# Antibody Fv designs against an Rha family transcriptional regulator

The starting design was an antibody Fv that sat against a mostly helical face of an Rha family transcriptional regulator from Enterobacteriaceae, with the heavy chain making most of the contact. All structures and binding outcomes here came from computational prediction, and none was measured experimentally.

Target sequence: MMLSTEIRMTSSEIAELTGKKHKNVIADCRTVFEALNLQSADFSADYIDAQKEFILDRDLTMTLVMGYSIPLRHRVARRLRELESLRGAMGMRVFEEVAA

Starting design: VH: EVQLVESGAEVKKPGSSVKVSCKASGGNFSLYYFTWVRQAPGQGLEWVGGFLPHYNITNYAQKFQGRVTITADESTSTAYMELTSLTSEDTAVYYCARGGPISPWILDPWGQGTLVTVSS VL: DIQLTQSPSSLSASVGDRVTITCQASQDIERELNWYQQKPGKAPNLLIYDAMILQTGVPSRFRGSGSGTDFTFTISSLQPEDIATYYCQQLYGGLITFGQGTRLEIK

Structure prediction before any mutation:
Amino acid sequence: MMLSTEIRMTSSEIAELTGKKHKNVIADCRTVFEALNLQSADFSADYIDAQKEFILDRDLTMTLVMGYSIPLRHRVARRLRELESLRGAMGMRVFEEVAA
Amino acid sequence: EVQLVESGAEVKKPGSSVKVSCKASGGNFSLYYFTWVRQAPGQGLEWVGGFLPHYNITNYAQKFQGRVTITADESTSTAYMELTSLTSEDTAVYYCARGGPISPWILDPWGQGTLVTVSS
Amino acid sequence: DIQLTQSPSSLSASVGDRVTITCQASQDIERELNWYQQKPGKAPNLLIYDAMILQTGVPSRFRGSGSGTDFTFTISSLQPEDIATYYCQQLYGGLITFGQGTRLEIK
């Protein structure tokens, strides 16, 4: 059985990191989904006060932010790397203890 | 301005447990890494562990693995650290600190610290 | 685990002096090193992150440099309010460790 350590970023977190309004990030996500022939419902999740947000894998997150300014896409990319490092450190400790 | 306010000082007996709280005001609580760093009297800083609520990521320093549990209550914006099987060597000030919005390991701000004294 | 060794462990200097503190990592940590100041009886305070970037509001007399294994923290002109213990902190590989600290006193 394989455990995923990949980070899936949310549209609300991307809004926080970039300073964009959440509704605008949602609209950008819908544009990406349409261009890739994806259904937005497959990426929806509950958010605060009955609002919805999108959950994006690494490829979709990077596709989204490649349309943003260089500073904004760098912020998102760094956040992803740092979160993956934190999650990887948790997973590596578990495997190392079992293997030893 | 984000502020971290910790629970009050505690006096504990060896073999017992302590649970320290850290309440955050301001910001989006769930997106930040909350870490715990302790400092024994006259000694340096020692990382205990941390927790990122949104991604449910928990990290513990090897020294504390098995004795520490770090959790959070998002409804009250409060992080908790529980340390069990206390000895006198666990006497320290326990600081909570918040990681940055991009890098979870750049720690700012810090709480005021909670003194935990373990004695007979 | 990565170990951080600070030098010196304590230091006494006069107001106006240039103060230099070093931090040596047991392996290459790129630029993933931060510096903190802790005044007596207070929580630590972030001064420098990513080896050389000053946190907002930190006076320009503080400077960080280095990469790899050798890092330097400098106060260009020591002020009375700089009495504190200074810590380096590494974060490479998702694990946090601190140097042992450098206690700075004014003559």
């Amino acid at each position: 059985m394989m455990l995923s350590t990949e980070i899936r970023m949310t549209s609300s977190e991307i809004a926080e990191l970039t300073g964009k309004k959440h509704k605008n990030v949602i609209a950008d996500c819908r544009t990406v989904f349409e261009a890739l022939n994806l259904q937005s419902a497959d990426f929806s999740a509950d958010y605060i006060d009955a609002q919805k947000e999108f959950i994006l894998d690494r490829d979709l997150t990077m596709t989204l932010v490649m349309g943003y300014s260089i500073p904004l896409r760098h912020r998102v990319a760094r956040r992803l790397r740092e979160l993956e490092s934190l999650r990887g450190a948790m997973g590596m400790r578990v495997f190392e203890e079992v293997a030893a | 301005e984000v502020q971290l306010v910790e629970s009050g000082a505690e006096v504990k007996k060896p073999g017992s447990s302590v649970k320290v709280s850290c309440k955050a005001s301001g910001g989006n609580f769930s997106l930040y890494y909350f870490t715990w760093v302790r400092q024994a009297p006259g000694q340096g800083l020692e990382w205990v562990g941390g927790f990122l609520p949104h991604y449910n990521i928990t990290n513990y320093a090897q020294k504390f693995q098995g004795r520490v549990t770090i959790t959070a209550d998002e409804s009250t914006s409060t992080a908790y650290m529980e340390l069990t099987s206390l000895t006198s060597e666990d006497t320290a000030v326990y600081y909570c600190a918040r990681g940055g919005p991009i890098s979870p390991w750049i720690l700012d701000p810090w709480g005021q610290g909670t003194l935990v004294t373990v004695s007979s | 685990d990565i170990q951080l060794t600070q030098s010196p462990s304590s230091l006494s200097a006069s107001v106006g002096d240039r103060v230099t503190i070093t931090c040596q990592a047991s392996q290459d940590i790129e630029r993933e090193l931060n510096w903190y100041q802790q005044k007596p009886g207070k929580a630590p305070n972030l001064l420098i992150y990513d080896a050389m970037i000053l946190q907002t509001g930190v006076p320009s007399r503080f400077r960080g440099s280095g990469s790899g294994t050798d890092f330097t923290f400098t106060i260009s002109s020591l002020q009375p309010e700089d009495i504190a213990t200074y810590y380096c902190q590494q974060l490479y590989g998702g694990l946090i460790t601190f140097g042992q600290g450098t206690r700075l006193e004014i003559k």

Binder residues are labelled heavy or light and numbered sequentially along each chain, not by an antibody scheme.

Heavy Leu31 lay against target Glu13 and Glu16, while heavy Tyr55 reached target Ile7, Glu13 and Leu83. Heavy Tyr33, Ile57 and Pro104 gathered around target Leu86, and the heavy CDR3 loop ran along target Arg75, Arg78, Arg79 and Glu82. Light Glu32 and Asp50 formed salt bridges with target Arg81 and Arg78, respectively. Each round was built on, and compared with, the best design so far, called the baseline.

Round 1. Heavy Ile102→Glu with heavy Pro104→Leu appeared beneficial to predicted binding. Ile102 had rested against target Arg75 and Arg78, whereas the glutamate formed a salt bridge with Arg75 and a backbone hydrogen bond to Arg78. Leu104 kept the proline's contacts with target Glu82 and Leu86, reached Arg79, and hydrogen-bonded to Glu82 through its backbone. Elsewhere, heavy His54 gained hydrogen bonds to target Thr10 and Ser12, while heavy Leu31 and Trp105 lost theirs. Charge pairing and fuller packing may both have helped, but neither mutation was tested alone. Both entered the baseline.

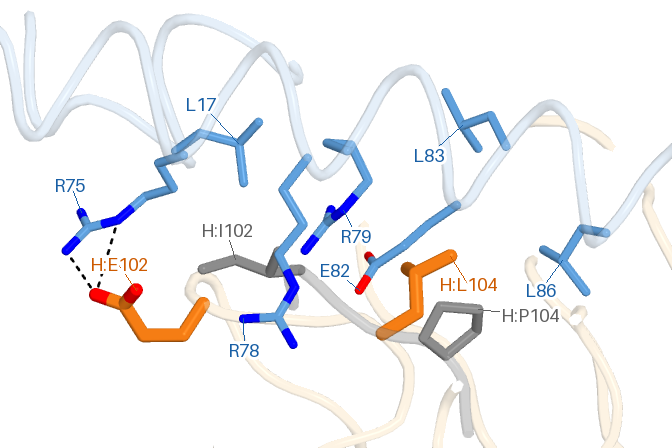
Heavy Ile102→Glu and Pro104→Leu near target Arg75, Arg78, Glu82 and Leu86, with old side chains gray, new ones orange and target residues blue. Each close-up shows one of several predicted models, with close polar atoms joined by dashes; the discussion ignores those that don't recur across predictions.

Round 2. Heavy Tyr33→Arg, within the binding region, strongly disfavored binding in the prediction. The tyrosine had packed against target Leu86, but the variant could not be placed on the target with any confidence. A flexible, charged side chain was probably a poor substitute for a ring beside that hydrophobic residue. The baseline stayed.

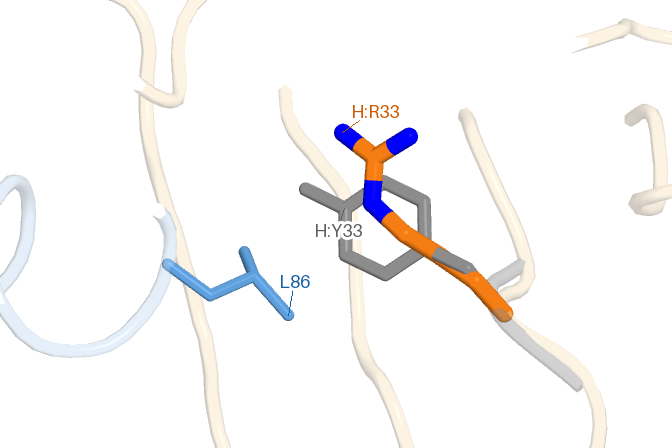
Heavy Tyr33→Arg beside target Leu86, with the variant laid onto the earlier design's pose.

Round 3. With heavy Thr58→Ile, predicted binding held steady. Both side chains only grazed target Met90, so the added hydrophobicity apparently had little to work with. Thr58 was retained.

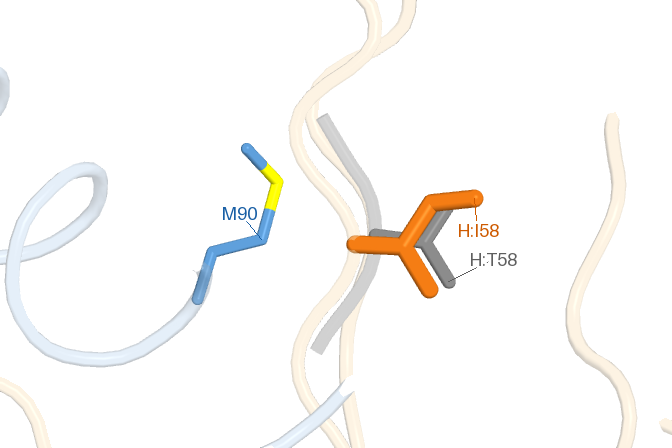
Heavy Thr58→Ile near target Met90.

Round 4. Given heavy Thr58→Pro, the variant was expected to roughly equal the baseline in binding. A glancing contact with target Met90 gave way to an equally faint one with Arg93. Heavy Tyr32 lost its hold on target Glu16, and heavy Tyr33 its packing on Leu86, at no evident cost. The mutation was not kept.

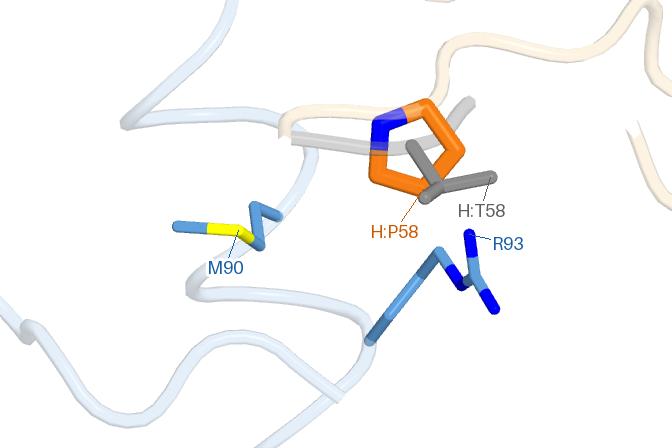
Heavy Thr58→Pro near target Met90 and Arg93.

Round 5. On the matter of heavy Leu31→Val with heavy Ser103→Arg, predicted binding suffered. Valine still packed on target Glu13 and Glu16. Ser103 had hydrogen-bonded to target Glu82, and the arginine made a salt bridge there but also brought its positive charge close to target Arg78. Contacts around heavy His54 and Tyr55 shifted too. Repulsion may have outweighed the salt bridge, although the smaller valine could also have been responsible. Neither mutation was kept.

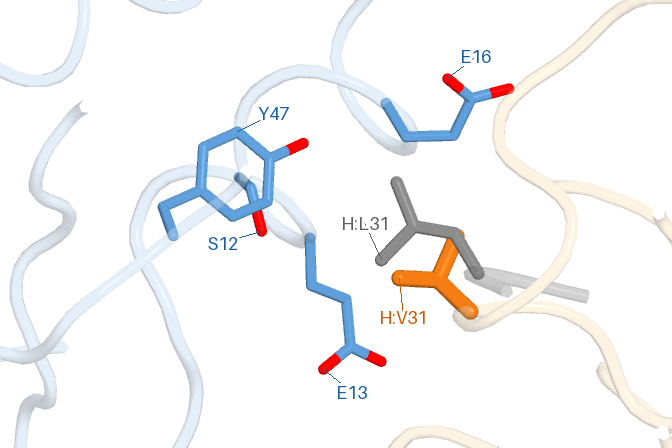
Heavy Leu31→Val near target Ser12, Glu13 and Glu16.

Round 6. Heavy Asn56→Asp appeared inconsequential for predicted binding. Neither residue made lasting contact with the target, which probably left the new charge without a partner. The baseline was unchanged.

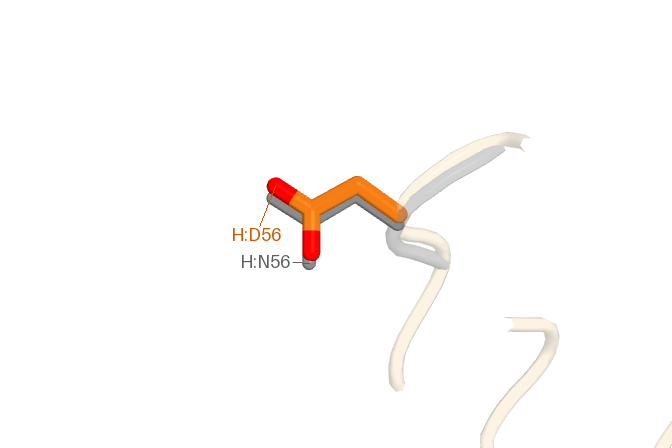
Heavy Asn56→Asp, with no target residue close enough to be drawn.

Round 7. Heavy Tyr55→Phe, in the CDR2 loop, disfavored modelled binding. The tyrosine had hydrogen-bonded to target Glu13 and the backbone of Thr10, while packing on those residues, Met9 and Leu83. Phenylalanine kept only the Leu83 contact, and neighboring heavy His54 lost its bonds to target Thr10 and Ser12. The side chains differ only by a hydroxyl, which suggested that this group anchored the loop to the polar patch. Tyr55 was retained.

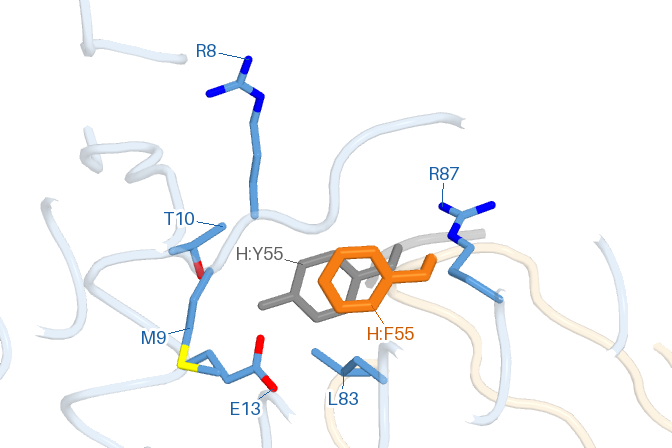
Heavy Tyr55→Phe near target Met9, Thr10, Glu13 and Leu83.

Round 8. With heavy Pro101→Leu, computed binding stayed about level. The backbone hydrogen bond to target Arg79 survived and the leucine reached target Leu17, but heavy Leu104 lost contact with target Leu86. The gain and loss may have cancelled, and the baseline stayed.

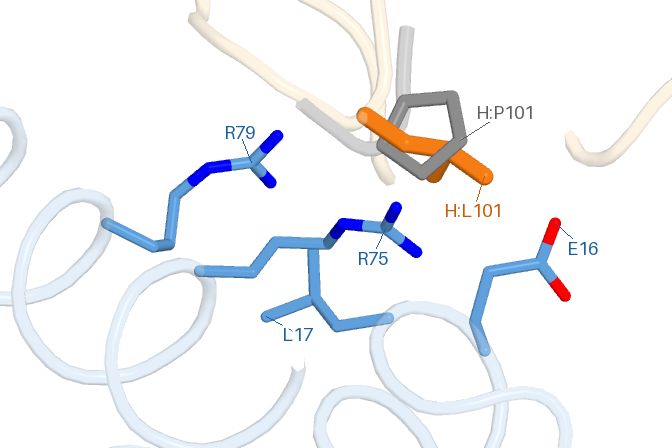
Heavy Pro101→Leu near target Leu17 and Arg79.

Round 9. Given heavy Leu31→Tyr, the variant was expected to surpass the baseline in binding. Tyrosine preserved the leucine's packing on target Glu13 and Glu16, added packing and a hydrogen bond at Ser12, and restored the backbone bond to Arg79. Heavy His54 gave up its bonds to target Thr10 and Ser12, and heavy Tyr33 its contact with Leu86. A broad ring with an uncharged polar tip seemed to suit this surface of hydroxyls and acids. Tyr31 joined the baseline.

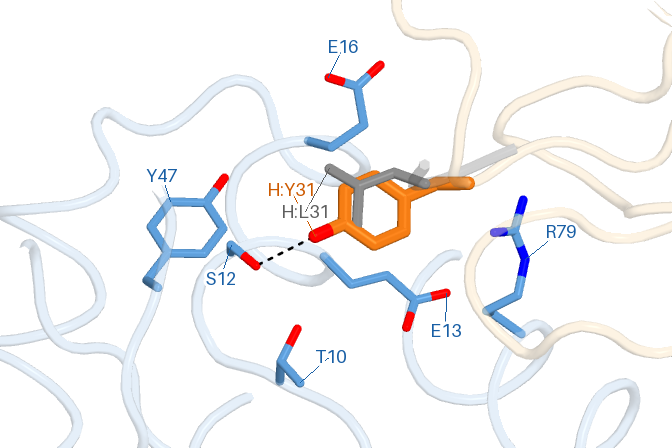
Heavy Leu31→Tyr near target Ser12, Glu13, Glu16 and Arg79.

Round 10. As for heavy Pro101→Lys, predicted binding improved. In this baseline the proline had packed on target Arg75. Lysine kept that contact, reached Leu17, hydrogen-bonded to the backbone of Glu16, and used its own backbone to bond to Arg79. Heavy Ile57 also gained packing on target Arg87. Since leucine had reached Leu17 without benefit, albeit in an earlier baseline, the advantage probably lay in lysine's length and amino group. Lys101 was carried forward.

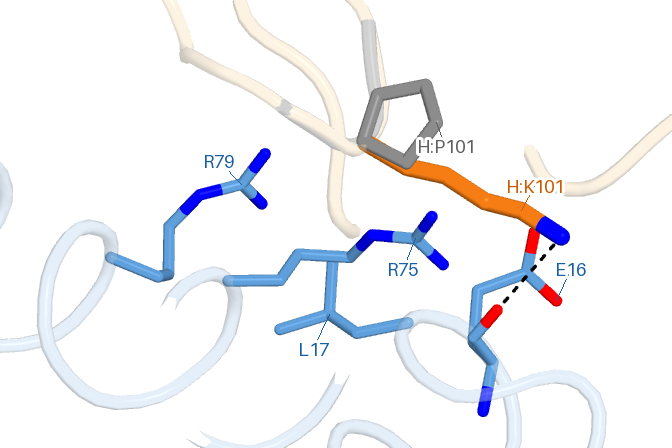
Heavy Pro101→Lys near target Glu16, Leu17, Arg75 and Arg79.

Round 11. Heavy Tyr31→Asp with light Leu91→Ile appeared detrimental to predicted binding. Aspartate lost the tyrosine's hydrogen bond to target Thr10 and its packing on Ser12, and placed a negative charge beside Glu13 and Glu16. Light Leu91 had only brushed target Arg78, and isoleucine made no consistent contact. Repulsion and the missing ring at heavy 31 were the likelier causes, though the mutations were not separated. Both were dropped.

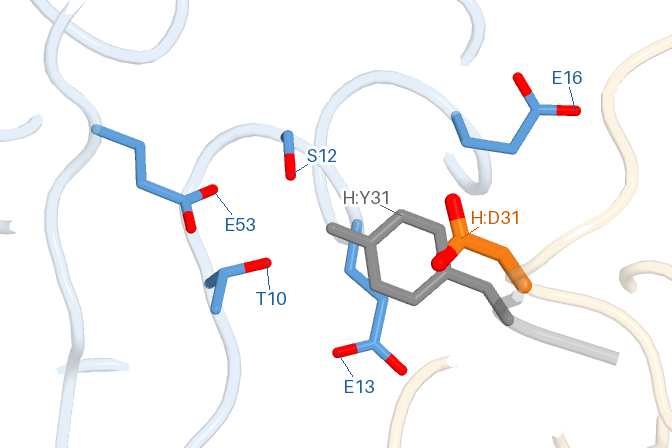
Heavy Tyr31→Asp near target Thr10, Ser12, Glu13 and Glu16.

Round 12. Light Gly94→Pro, in the light CDR3 loop, had a neutral influence on modelled binding. Glycine had skimmed target Ser85 and Leu86, whereas proline packed on Leu86 and Ala89. Light Glu32 gained a salt bridge to target Arg78, and heavy Ile57 lost contact with Arg87. The added contacts brought no net benefit, so Gly94 stayed.

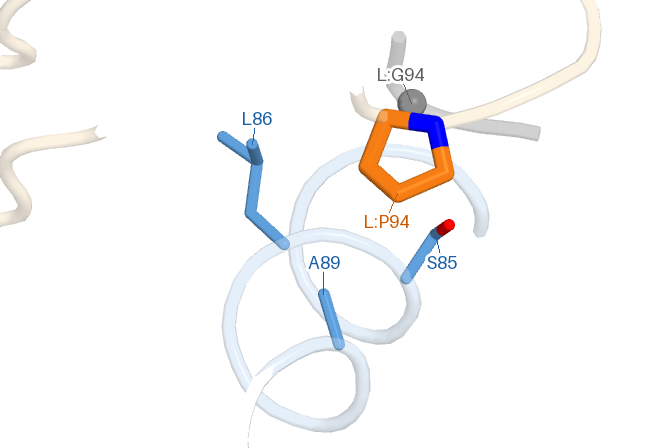
Light Gly94→Pro near target Ser85, Leu86 and Ala89.

Round 13. With heavy Trp105→Leu and light Ile96→Thr, predicted binding improved. The tryptophan had packed on target Glu82 and Leu86, yet leucine made no stable target contact, nor did either residue at light 96. Heavy Leu104 traded packing on target Glu82 for Leu83 and Leu86, and heavy Asn59 gained a hydrogen bond to the Leu86 backbone. Removing the bulky ring may have let the loop settle, but the contacts gave no direct explanation and neither mutation was isolated. Both entered the baseline.

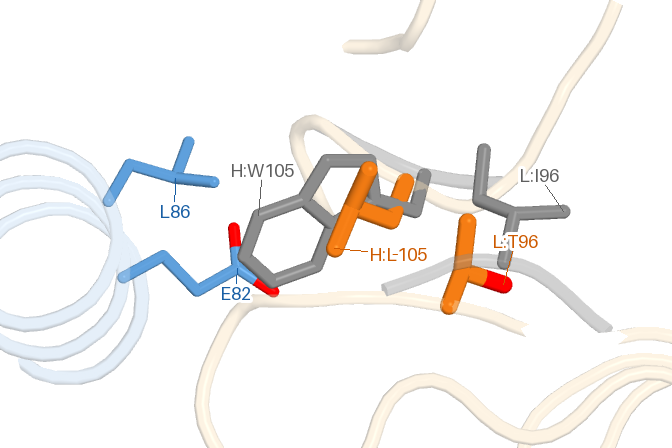
Heavy Trp105→Leu and light Ile96→Thr, with target Glu82 and Leu86.

Round 14. Given heavy Tyr31→Glu and light Gly94→Phe, the variant was expected to fall far short of the baseline in binding. Glutamate gave up the tyrosine's contacts with target Thr10, Ser12, Glu13, Glu16 and Arg79, and hydrogen-bonded to Tyr47 instead. Phenylalanine packed on target Ser85 and Ala89, where glycine had made little contact, while heavy Tyr55 and Leu104 lost part of their grip. The acidic patch again seemed a poor place for an acid, although the bulk at light 94 may have contributed. Neither mutation was kept.

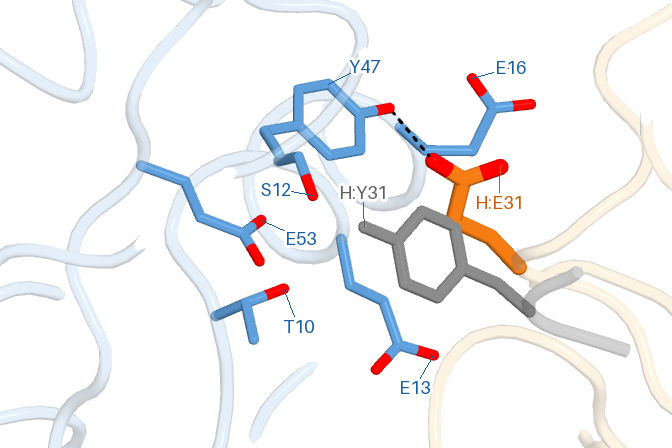
Heavy Tyr31→Glu near target Ser12, Glu13, Glu16 and Tyr47.

Round 15. On the matter of heavy Tyr31→His with light Leu95→Tyr, computed binding suffered. Histidine kept the hydrogen bond to target Ser12 and the packing on Ser12, Glu13 and Glu16, but lost the bonds to Thr10 and Arg79. Light 95 packed on target Ala89 before and after. Heavy His54 picked up bonds to target Thr10 and Ser12, while heavy Tyr55 and Leu104 shed contacts. The shorter ring may have filled the site less well, though the light mutation could not be excluded as a cause. The baseline stayed.

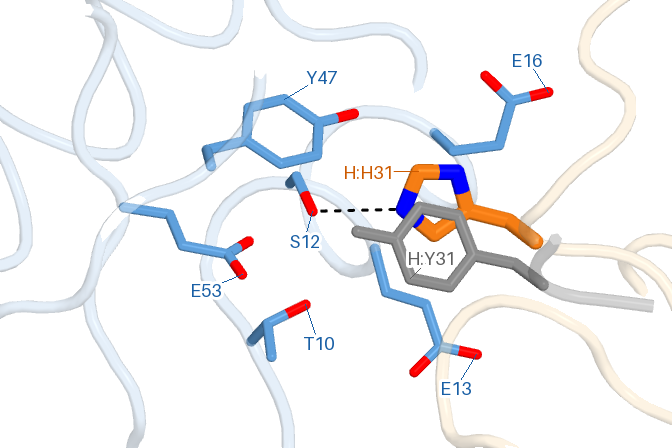
Heavy Tyr31→His near target Thr10, Ser12, Glu13 and Glu16.

The best design overall came from round 13. It carried heavy Leu31→Tyr, Pro101→Lys, Ile102→Glu, Pro104→Leu and Trp105→Leu, plus light Ile96→Thr. It was predicted to bind far better than the start, with a confidently modelled interface.

Final design: VH: EVQLVESGAEVKKPGSSVKVSCKASGGNFSYYYFTWVRQAPGQGLEWVGGFLPHYNITNYAQKFQGRVTITADESTSTAYMELTSLTSEDTAVYYCARGGKESLLILDPWGQGTLVTVSS VL: DIQLTQSPSSLSASVGDRVTITCQASQDIERELNWYQQKPGKAPNLLIYDAMILQTGVPSRFRGSGSGTDFTFTISSLQPEDIATYYCQQLYGGLTTFGQGTRLEIK

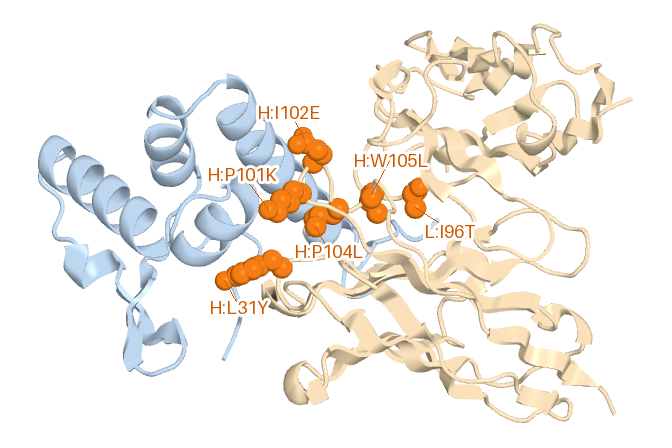
The whole final complex, with the target pale blue, the binder pale orange and side chains that differ from the start shown as orange spheres.

Against the polar patch of target Thr10, Ser12, Glu13 and Glu16, the predictions favored tyrosines at heavy 31 and 55, which could both pack and hydrogen-bond. At heavy 101 they favored lysine, long enough to lie along target Leu17 and bond to the Glu16 backbone. Around target Leu83 and Leu86, the favored design offered nonpolar surface from heavy Tyr33, Ile57 and Leu104, and did not need tryptophan at heavy 105. It met target Arg75, Arg78 and Arg81 with the acids heavy Glu102, light Asp50 and light Glu32, and bonded to Arg79 through the binder's backbone.

The predictions argued against arginine at heavy 33 and against removing the hydroxyl at heavy 55. Less certainly, because the mutations came in pairs, they disfavored acids or smaller side chains at heavy 31, and arginine in place of heavy Ser103 beside target Arg78. The mutations tried at heavy 56 and 58, on the fringe of the interface, made little predicted difference.